Antibody mutations against Bartonella TrbH

The target is TrbH, a conjugal transfer protein from Bartonella. The site is a surface of beta strands and neighbouring loops, and the binder is an antibody Fv. All structures and binding effects described here are computed, and none is measured.

Target sequence: MLKYLLLPPLVLTAGCVSMNGNSSSYVDQNVTTNAAKLIANDFVRNLKKPLPPATTTLIIKKNNTADNFTPLFIDLLRRNGYNVIYTDQPQKQQNMGVTLTYRIAPMDKGIMSVVYYDEAGATRYYIRTYNR

Starting antibody: VH: QVQLVQSGAEVKKPGASVKVSCKASGYTFYYTFLHWVRQAPGQGLEWMGYINYIIDIIKYHQNFKDRVTMTRDTSISTAYMELSRLRSDDTAVYYCARSDIERGLVSHLDYWGQGTTVTVSS VL: DIVMSQSPSSLSASVGDRVTITCKSSQSFLSSYDKENRFAWYQQKPGKSPKLLIYWASTRASGVPDRFSGSGSGTDFTLTISSLQPEDFATYYCQQNLSSFTFGQGTKLEIK

Predicted complex (target, then binder):
């Protein structure tokens, strides 16, 4: 059983530096290909309004660990019109686009997914749970 | 019926560390963030950072980022704040407080713990 | 750095008075996308935890009496207590929650 939460759109603020304790993307090794497809499509569908493809370059940090989600997500983003920079040094690219960070991790009754980014000094989150 | 119950008062010497706990009950927490806010005697409120209860998404205020560690144990619905290298000016009441995410942003602090007094003295 | 300046720092008033507390900032907390001001007011009584009064600049939190109201937008925000009661003796804090969670320095309300 899947729960879907619509999160409303972005805010504009003066520049604010935030530190996340986990600044890298993470995908749990038990994420199936079917779950990855659901999550990736849901992320793209909900990112289009706040991050319009025609005007947005996305930066995704390379992960040396293979997972079932990241290649699918990048492909889906590009197919939806995004320019995607896939790099092991995202800080060198930071003024060229918006860095996306995502975490897909188990919770006690399913999977929790989050994608987030910093824009105009604010950190914006899209969080969803997928129940079994 | 939302409750945040914090651990008891602490007395520490300079240079030590303190770890304060905050146990949550009475709500669904998939989208909630737990904040830590302190108040020195006779002073105002000072925001320290937040953690997402389920996933390790953490934000620290710059003034604390090199001394504070925020963790959680989801199995017992408990968040922790540890402040290291204590100084006398860290003497304060430390609060945990909850917020939801609203329209993609971490929002206002709707429920507060009772506070934990930390006294740092030689 | 975001600075939240509350006025006044303290005031004395009688039961039944109308009280106004302001909070000003050099930065706007109006979200251009959803048009909501990400701004809140808290009450703290001596020896107690803060309590949320107003969020989104003007929305009263659950259980907060009608005499509390918030107004303002962007950089200037006001908390009004329309008819002061004895239990309203407290310190009041404004807070922005758009980018960080900066509190104003507080306004101590004393009863004459």
């Amino acid at each position: 059983m899947l729960k879907y939460l619509l999160l409303p759109p972005l805010v504009l603020t003066a520049g604010c530096v935030s530190m996340n304790g986990n600044s890298s993307s993470y995908v749990d090794q038990n994420v199936t290909t079917n779950a990855a497809k659901l999550i990736a499509n849901d992320f793209v569908r909900n990112l289009k309004k706040p991050l319009p493809p025609a005007t947005t370059t996305l930066i995704i940090k390379k992960n040396n660990t293979a997972d079932n989600f990241t290649p699918l997500f990048i492909d889906l983003l590009r197919r939806n019109g995004y320019n995607v920079i896939y790099t092991d040094q995202p800080q060198k690219q930071q003024n060229m686009g918006v860095t996306l960070t995502y975490r897909i991790a188990p919770m006690d009754k399913g999977i929790m997914s989050v994608v987030y980014y910093d824009e105009a000094g604010a950190t914006r989150y899209y969080i969803r749970t997928y129940n079994r | 019926q939302v409750q945040l119950v914090q651990s008891g008062a602490e007395v520490k010497k300079p240079g030590a560390s303190v770890k304060v706990s905050c146990k949550a009950s009475g709500y669904t927490f998939y989208y909630t963030f737990l904040h830590w806010v302190r108040q020195a005697p006779g002073q105002g409120l000072e925001w320290m950072g937040y953690i997402n209860y389920i996933i390790d998404i953490i934000k620290y205020h710059q003034n604390f980022k090199d001394r504070v560690t925020m963790t959680r144990d989801t199995s017992i619905s408990t968040a922790y704040m540890e402040l290291s290298r204590l100084r006398s000016d860290d003497t304060a009441v430390y609060y945990c407080a909850r917020s939801d995410i609203e329209r993609g942003l971490v929002s206002h602090l709707d429920y507060w713990g009772q506070g934990t007094t930390v006294t740092v003295s030689s | 750095d975001i600075v939240m300046s509350q006025s006044p720092s303290s005031l004395s008033a009688s039961v039944g008075d109308r009280v106004t507390i302001t909070c000003k900032s050099s930065q706007s907390f109006l979200s251009s996308y959803d048009k909501e001001n990400r701004f809140a007011w808290y009450q703290q009584k001596p020896g107690k935890s803060p309590k949320l009064l107003i969020y989104w600049a003007s929305t009263r939190a659950s259980g907060v009496p009608d005499r509390f109201s918030g107004s303002g937008s962007g950089t200037d925000f006001t908390l009004t207590i329309s008819s002061l009661q004895p239990e309203d003796f407290a310190t009041y804090y404004c807070q922005q929650n758009l980018s960080s969670f900066t509190f104003g320095q507080g306004t101590k309300l004393e009863i004459k």

Numbering is sequential along each chain. Antibody residues are marked heavy or light, and unmarked residues belong to the target. Each design is made from the working design, initially the starting antibody, and its mutations are carried forward only where stated.

Design 1. Is there any binding benefit from heavy T28->I with light S99->N? Result: No predicted benefit, and no harm. Heavy position 28 has no lasting target contact with either side chain. In CDR-L3, light N99 rests against A122, whereas the serine met T13. The antibody shifts, exchanging some contacts for others.

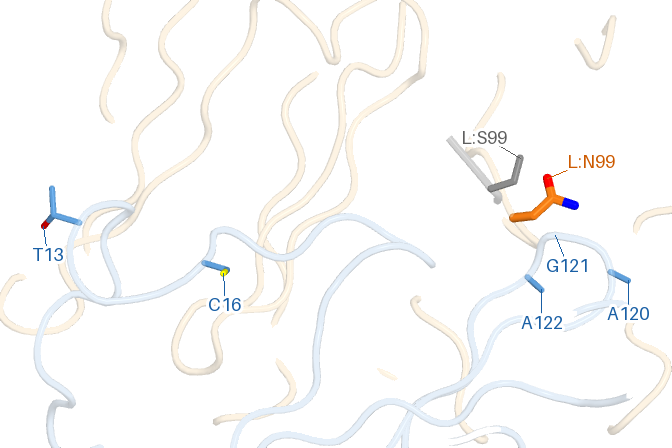
Light S99->N near target T13 and A122, with the old side chain gray, the new one orange and target residues blue. Dashes in these pictures mark polar contacts in a single prediction; the text follows the consensus of the predictions, so the two can differ.

Design 2. Could you tell me whether heavy N52->S with heavy R103->L improves affinity? Result: No, predicted affinity is steady. Heavy position 52 gives up only a glancing contact with M112. In CDR-H3, heavy position 103 trades packing against P8 for a backbone hydrogen bond to R124, which also bonds to light S31 in the shifted pose.

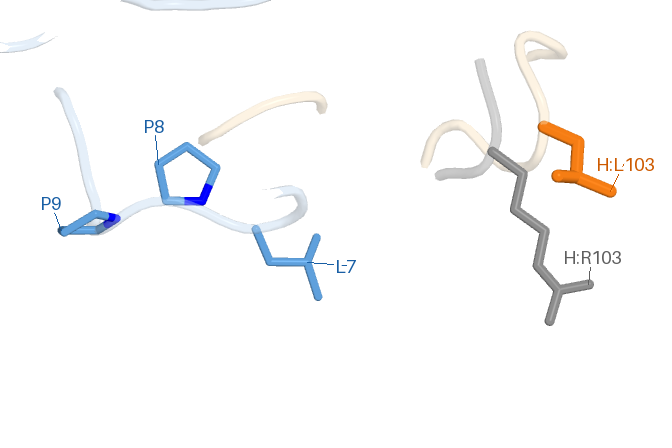
Heavy R103->L near target L7, P8 and P9.

Design 3. Is the heavy K59->F variant worth pursuing for binding? Result: No, it is predicted to bind worse. This CDR-H2 lysine grazes S18, M19 and T123, while phenylalanine finds no stable partner. The pose moves, and heavy R103 leaves P8. A flexible, charged side chain may suit this largely polar edge better than a hydrophobic one.

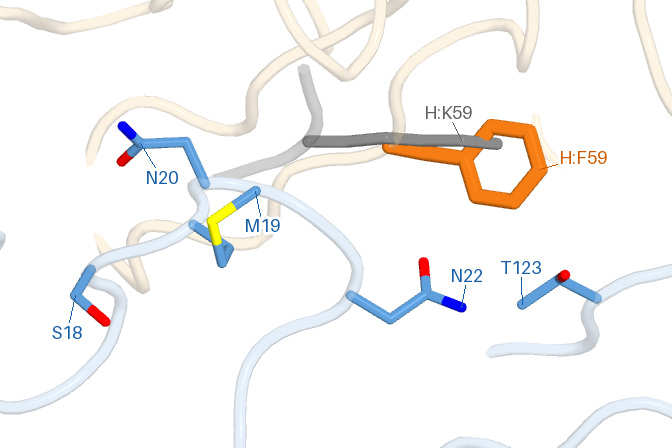
Heavy K59->F near target S18, M19 and T123.

Design 4. Assume heavy I55->L is introduced. Is binding predicted to drop? Result: No, it is predicted to rise. This CDR-H2 residue still packs against M112 and V114, now reaches I127, and makes a backbone hydrogen bond to target R103 in place of packing there. As the antibody resettles, heavy Y31 meets M112 and heavy I58 meets N22, while heavy R103 leaves P8. The gain may owe as much to this repositioning as to leucine's shape. Heavy L55 joins the working design.

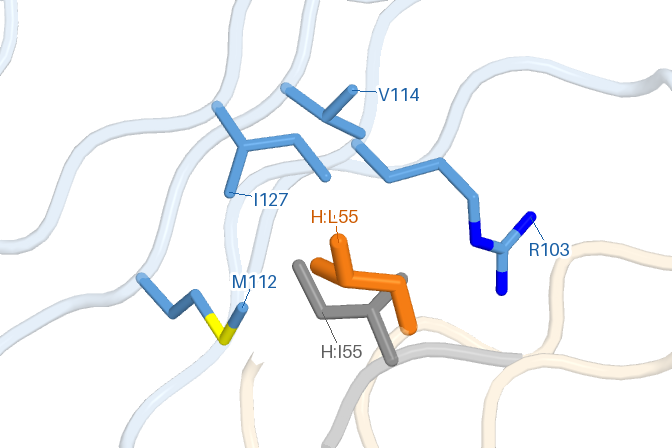
Heavy I55->L near target R103, M112, V114 and I127.

Design 5. Would heavy Y30->F with heavy I58->T be considered affinity-maturing? Result: No, computed affinity stays flat. In CDR-H1, either ring at heavy position 30 lies against M107 and M112, so the hydroxyl seems dispensable. Heavy position 58 exchanges its contact with N22 for a backbone hydrogen bond to S23.

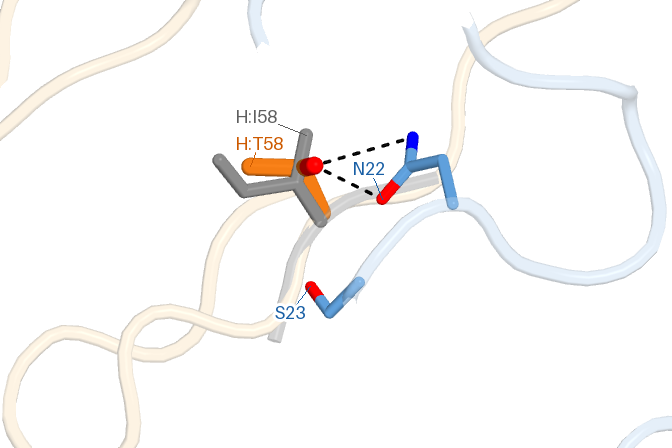
Heavy I58->T near target N22 and S23, with the old binder laid onto the new pose.

Design 6. Does heavy L55->I with light E36->I outperform the working design? Result: No, they are predicted to perform alike. Heavy I55 keeps M112 and V114 but loses I127 and the bond to target R103. Light position 36 has no persistent contact either way. Heavy Y31 loses contacts, while heavy R103 gains a backbone bond to R124. The contacts do not clearly explain why undoing the earlier gain costs so little.

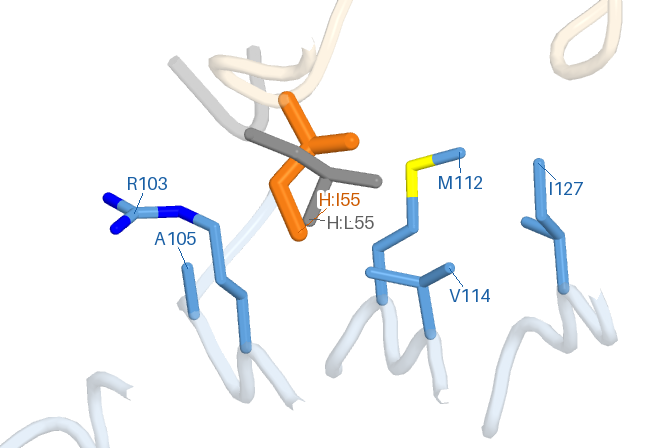
Heavy L55->I near target R103, M112, V114 and I127.

Design 7. Does any binding benefit come from heavy Y50->W with light S99->G? Result: None. The pair is a large predicted liability. Heavy Y50, in CDR-H2, hydrogen-bonds to Y125, whereas tryptophan only leans on it. The pose shifts, separating heavy F33 from Y125, heavy I57 from V114 and heavy I58 from N22. Light position 99 skims G121 and A122 as before. A bulkier ring without the hydroxyl plausibly disrupts the fit, though neither mutation is tested alone.

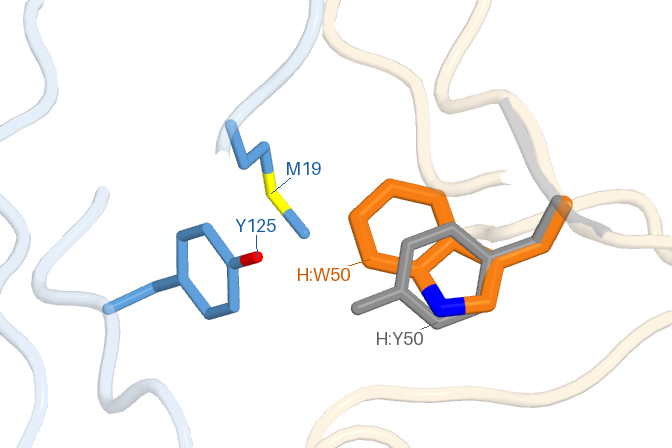
Heavy Y50->W near target M19 and Y125, with the old binder laid onto the new pose.

Design 8. Can you say whether heavy Y31->A with heavy G104->A improves affinity? Result: No, modelled affinity drops. Heavy Y31 covers M112 and I127 and hydrogen-bonds to T129, but alanine merely brushes M112. Heavy A104 preserves the backbone-to-backbone bond between CDR-H3 and Y125. The cost could come from the missing ring, the loss of glycine's flexibility, or both.

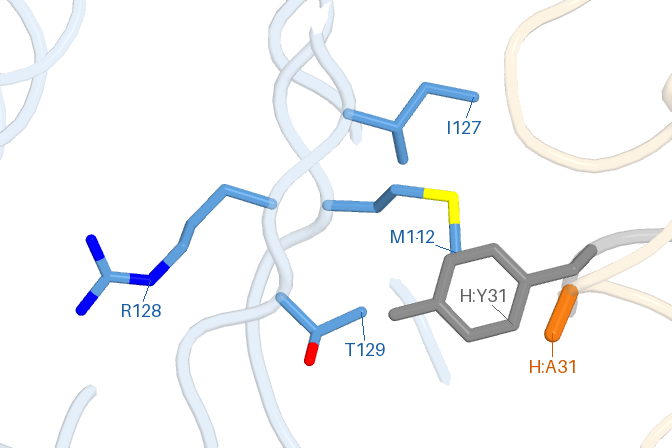
Heavy Y31->A near target M112, I127 and T129.

Design 9. Is heavy D56->Q worth pursuing? Result: Not for binding, which is predicted to be unchanged. The CDR-H2 aspartate hydrogen-bonds to N22, while the longer, neutral glutamine lies against L12. Heavy I58 also leaves N22, suggesting that these contacts with N22 are replaceable.

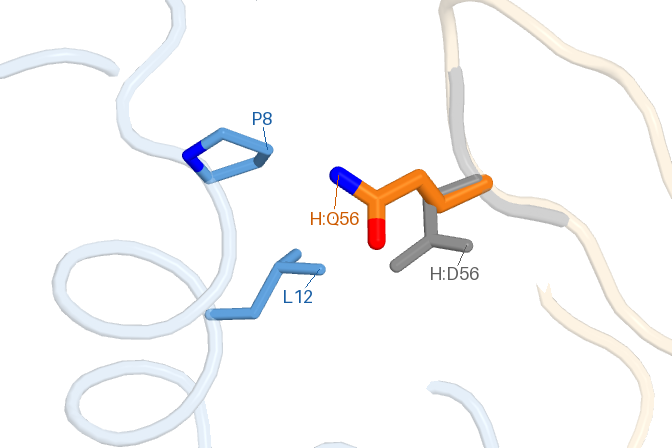
Heavy D56->Q near target P8 and L12, with the old binder laid onto the new pose.

Design 10. Assume heavy D56->L and heavy I57->V are introduced. Is binding predicted to drop? Result: No, it is predicted to strengthen. Heavy L56 gives up the N22 bond, packs against L12 and makes a backbone hydrogen bond to S23. The smaller heavy V57 releases V114 but keeps Y116 and Y125, and heavy L55 gains S113. Together the mutations may seat CDR-H2 better against the strands. Both enter the working design.

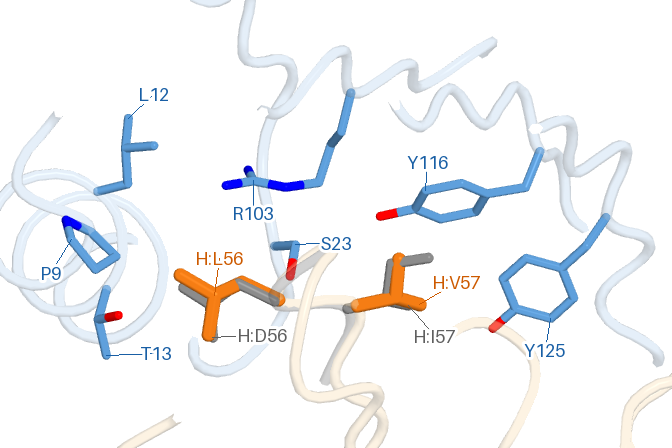
Heavy D56->L and I57->V near target L12, S23, Y116 and Y125, with the old binder laid onto the new pose.

Design 11. Would heavy L105->N count as an affinity-maturing change? Result: No, it erodes predicted affinity. This CDR-H3 leucine sits loosely by A122, T123 and R124, and asparagine adds hydrogen bonds to R124 and the T123 backbone. However, the shifted pose brings light R38 close to the similarly positive R124 and breaks a backbone bond from heavy I58 to S23. Those changes, plus the cost of stripping water from an amide, may outweigh the new bonds.

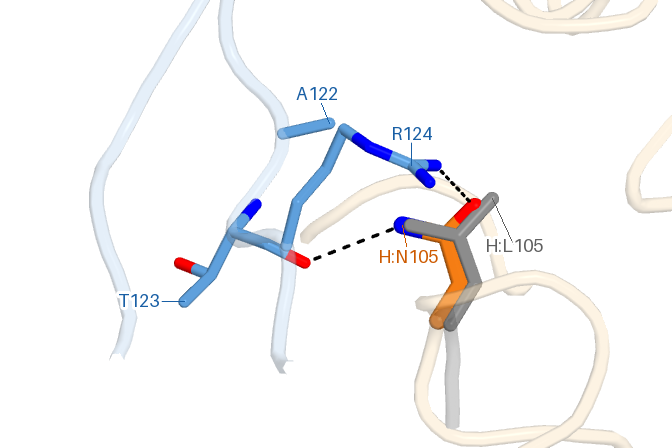
Heavy L105->N near target A122, T123 and R124.

Design 12. Does the heavy Y31->K variant outperform the working design? Result: No, their computed binding is alike. Lysine only grazes M112, I127 and T129, giving up the tyrosine's packing and its hydrogen bonds to T129. The contacts do not explain this tolerance, which cautions against blaming design 8 on the missing ring alone.

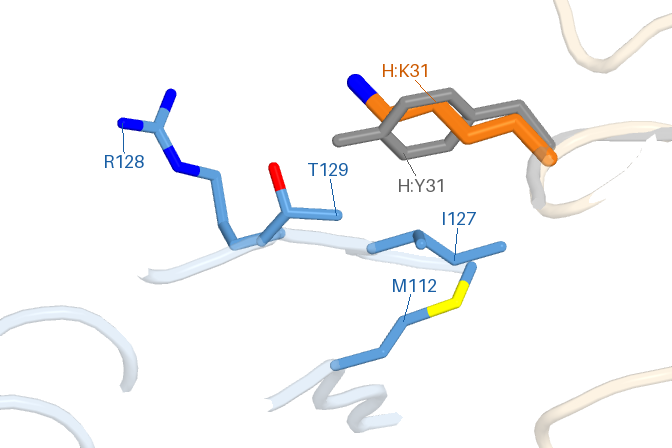
Heavy Y31->K near target M112, I127 and T129.

Design 13. Is there any binding benefit from heavy I54->L with heavy K59->I? Result: None. The pair is a predicted liability. Heavy position 54 stays against M112. Heavy position 59 loses a hydrogen bond to T123 and rests on N20 instead, while heavy L56 loses its bond to S23. This fits the poor showing of a hydrophobic replacement in design 3, although heavy L54 may contribute.

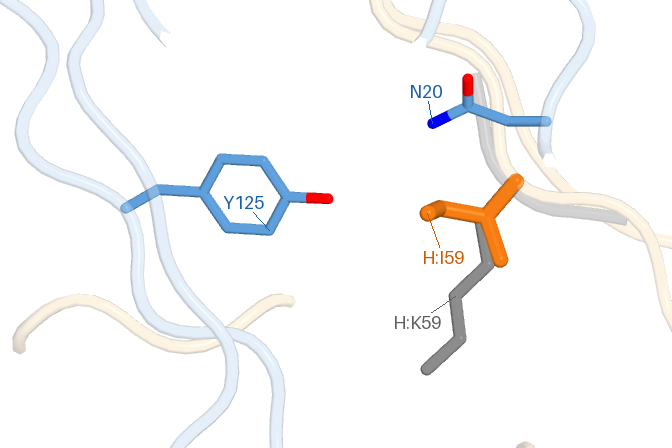
Heavy K59->I near target N20 and Y125, with the old binder laid onto the new pose.

Design 14. Could you tell me whether heavy L56->Q improves affinity? Result: No, affinity is expected to hold steady. Glutamine contacts V17 instead of L12 and S23, while heavy I58 and heavy Y60 gain backbone bonds to S23 and N22, respectively. Since glutamine matches both aspartate and leucine here, the gain in design 10 may come mainly from heavy V57, though the evidence is indirect.

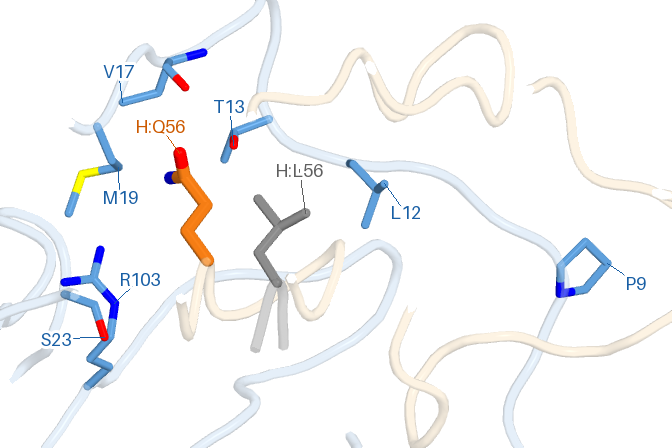
Heavy L56->Q near target L12, V17 and S23.

Design 15. Is heavy L55->I on its own worth pursuing? Result: Not for binding, which is about the same in the prediction. Isoleucine retains M112, V114 and the backbone bond to target R103, and now packs against that arginine, but loses S113 and I127. With design 6, this suggests that leucine's earlier advantage depends on its surroundings.

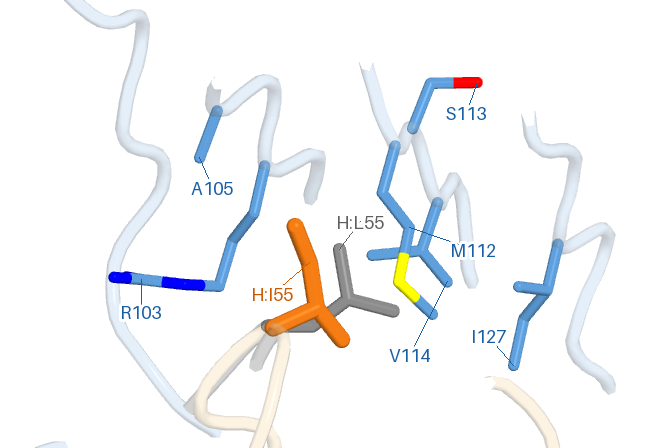
Heavy L55->I near target R103, M112, S113, V114 and I127.

Design 16. Assume heavy N52->Y and light Y33->R are introduced. Is binding predicted to drop? Result: No, it is predicted to rise. Heavy N52 has no stable contact, whereas the larger tyrosine reaches the hydrophobic I127. In CDR-L1, light R33 keeps the old packing against R124, forms a salt bridge with E119, and lies against P50 while hydrogen-bonding to its backbone. These gains apparently outweigh the like charge of nearby R124 and losses elsewhere, including the bond from heavy K59 to T123. Their separate contributions are unknown, and both mutations join the working design.

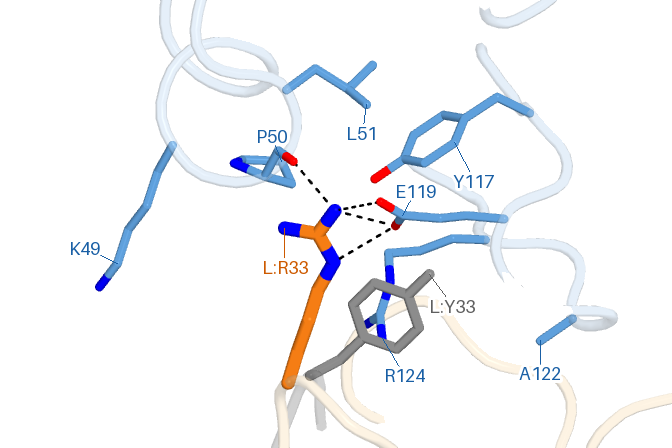
Light Y33->R near target P50, E119 and R124.

Design 17. Would heavy F29->M with light L98->Y be considered affinity-maturing? Result: No, modelled affinity stays flat. Neither side chain at heavy position 29 steadily engages the target, and light position 98 rests on A122 as either leucine or tyrosine. The larger ring finds no new partner, and heavy V57 slips off Y125.

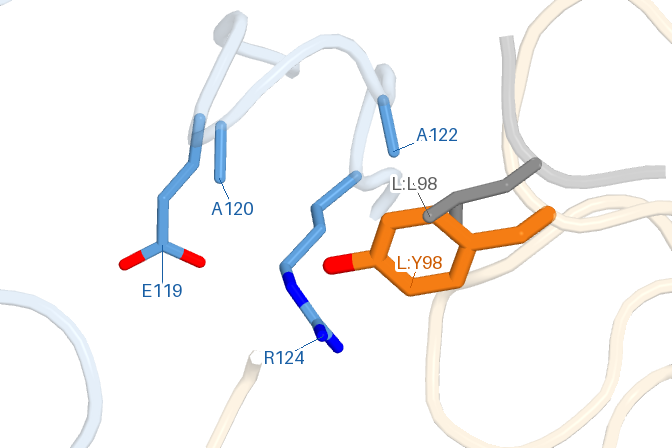
Light L98->Y near target E119, A122 and R124.

The best overall is design 16, carrying heavy N52->Y, I55->L, D56->L and I57->V, together with light Y33->R. It is predicted to bind far better than the starting antibody, and its interface is modelled with confidence.

Final antibody: VH: QVQLVQSGAEVKKPGASVKVSCKASGYTFYYTFLHWVRQAPGQGLEWMGYIYYILLVIKYHQNFKDRVTMTRDTSISTAYMELSRLRSDDTAVYYCARSDIERGLVSHLDYWGQGTTVTVSS VL: DIVMSQSPSSLSASVGDRVTITCKSSQSFLSSRDKENRFAWYQQKPGKSPKLLIYWASTRASGVPDRFSGSGSGTDFTLTISSLQPEDFATYYCQQNLSSFTFGQGTKLEIK

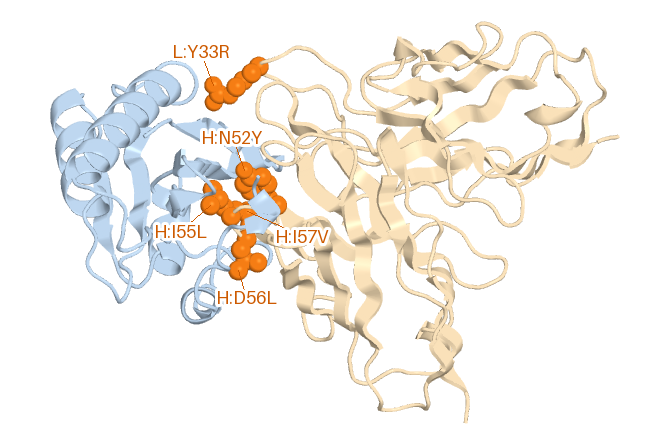
The whole final complex, with the target pale blue, the binder pale orange and side chains that differ from the start as orange spheres.

The predictions favor aromatic and aliphatic side chains over the target's strands. Heavy F33, Y50, V57, I101 and V106 surround target Y125, which also hydrogen-bonds to heavy Y50 and the backbone of heavy G104. Leucine or isoleucine at heavy position 55 covers M112 and V114, and valine appears to suit heavy position 57. Heavy Y52 on I127 and light R33 beside E119 and P50 are favored as a pair. Heavy position 56 is permissive, and heavy position 31 accepts lysine as well as tyrosine.

The predictions disfavor hydrophobic replacements for heavy K59, and asparagine at heavy position 105 despite its added hydrogen bonds. They also argue against alanines at heavy positions 31 and 104 together and, most strongly, against heavy W50 combined with light G99.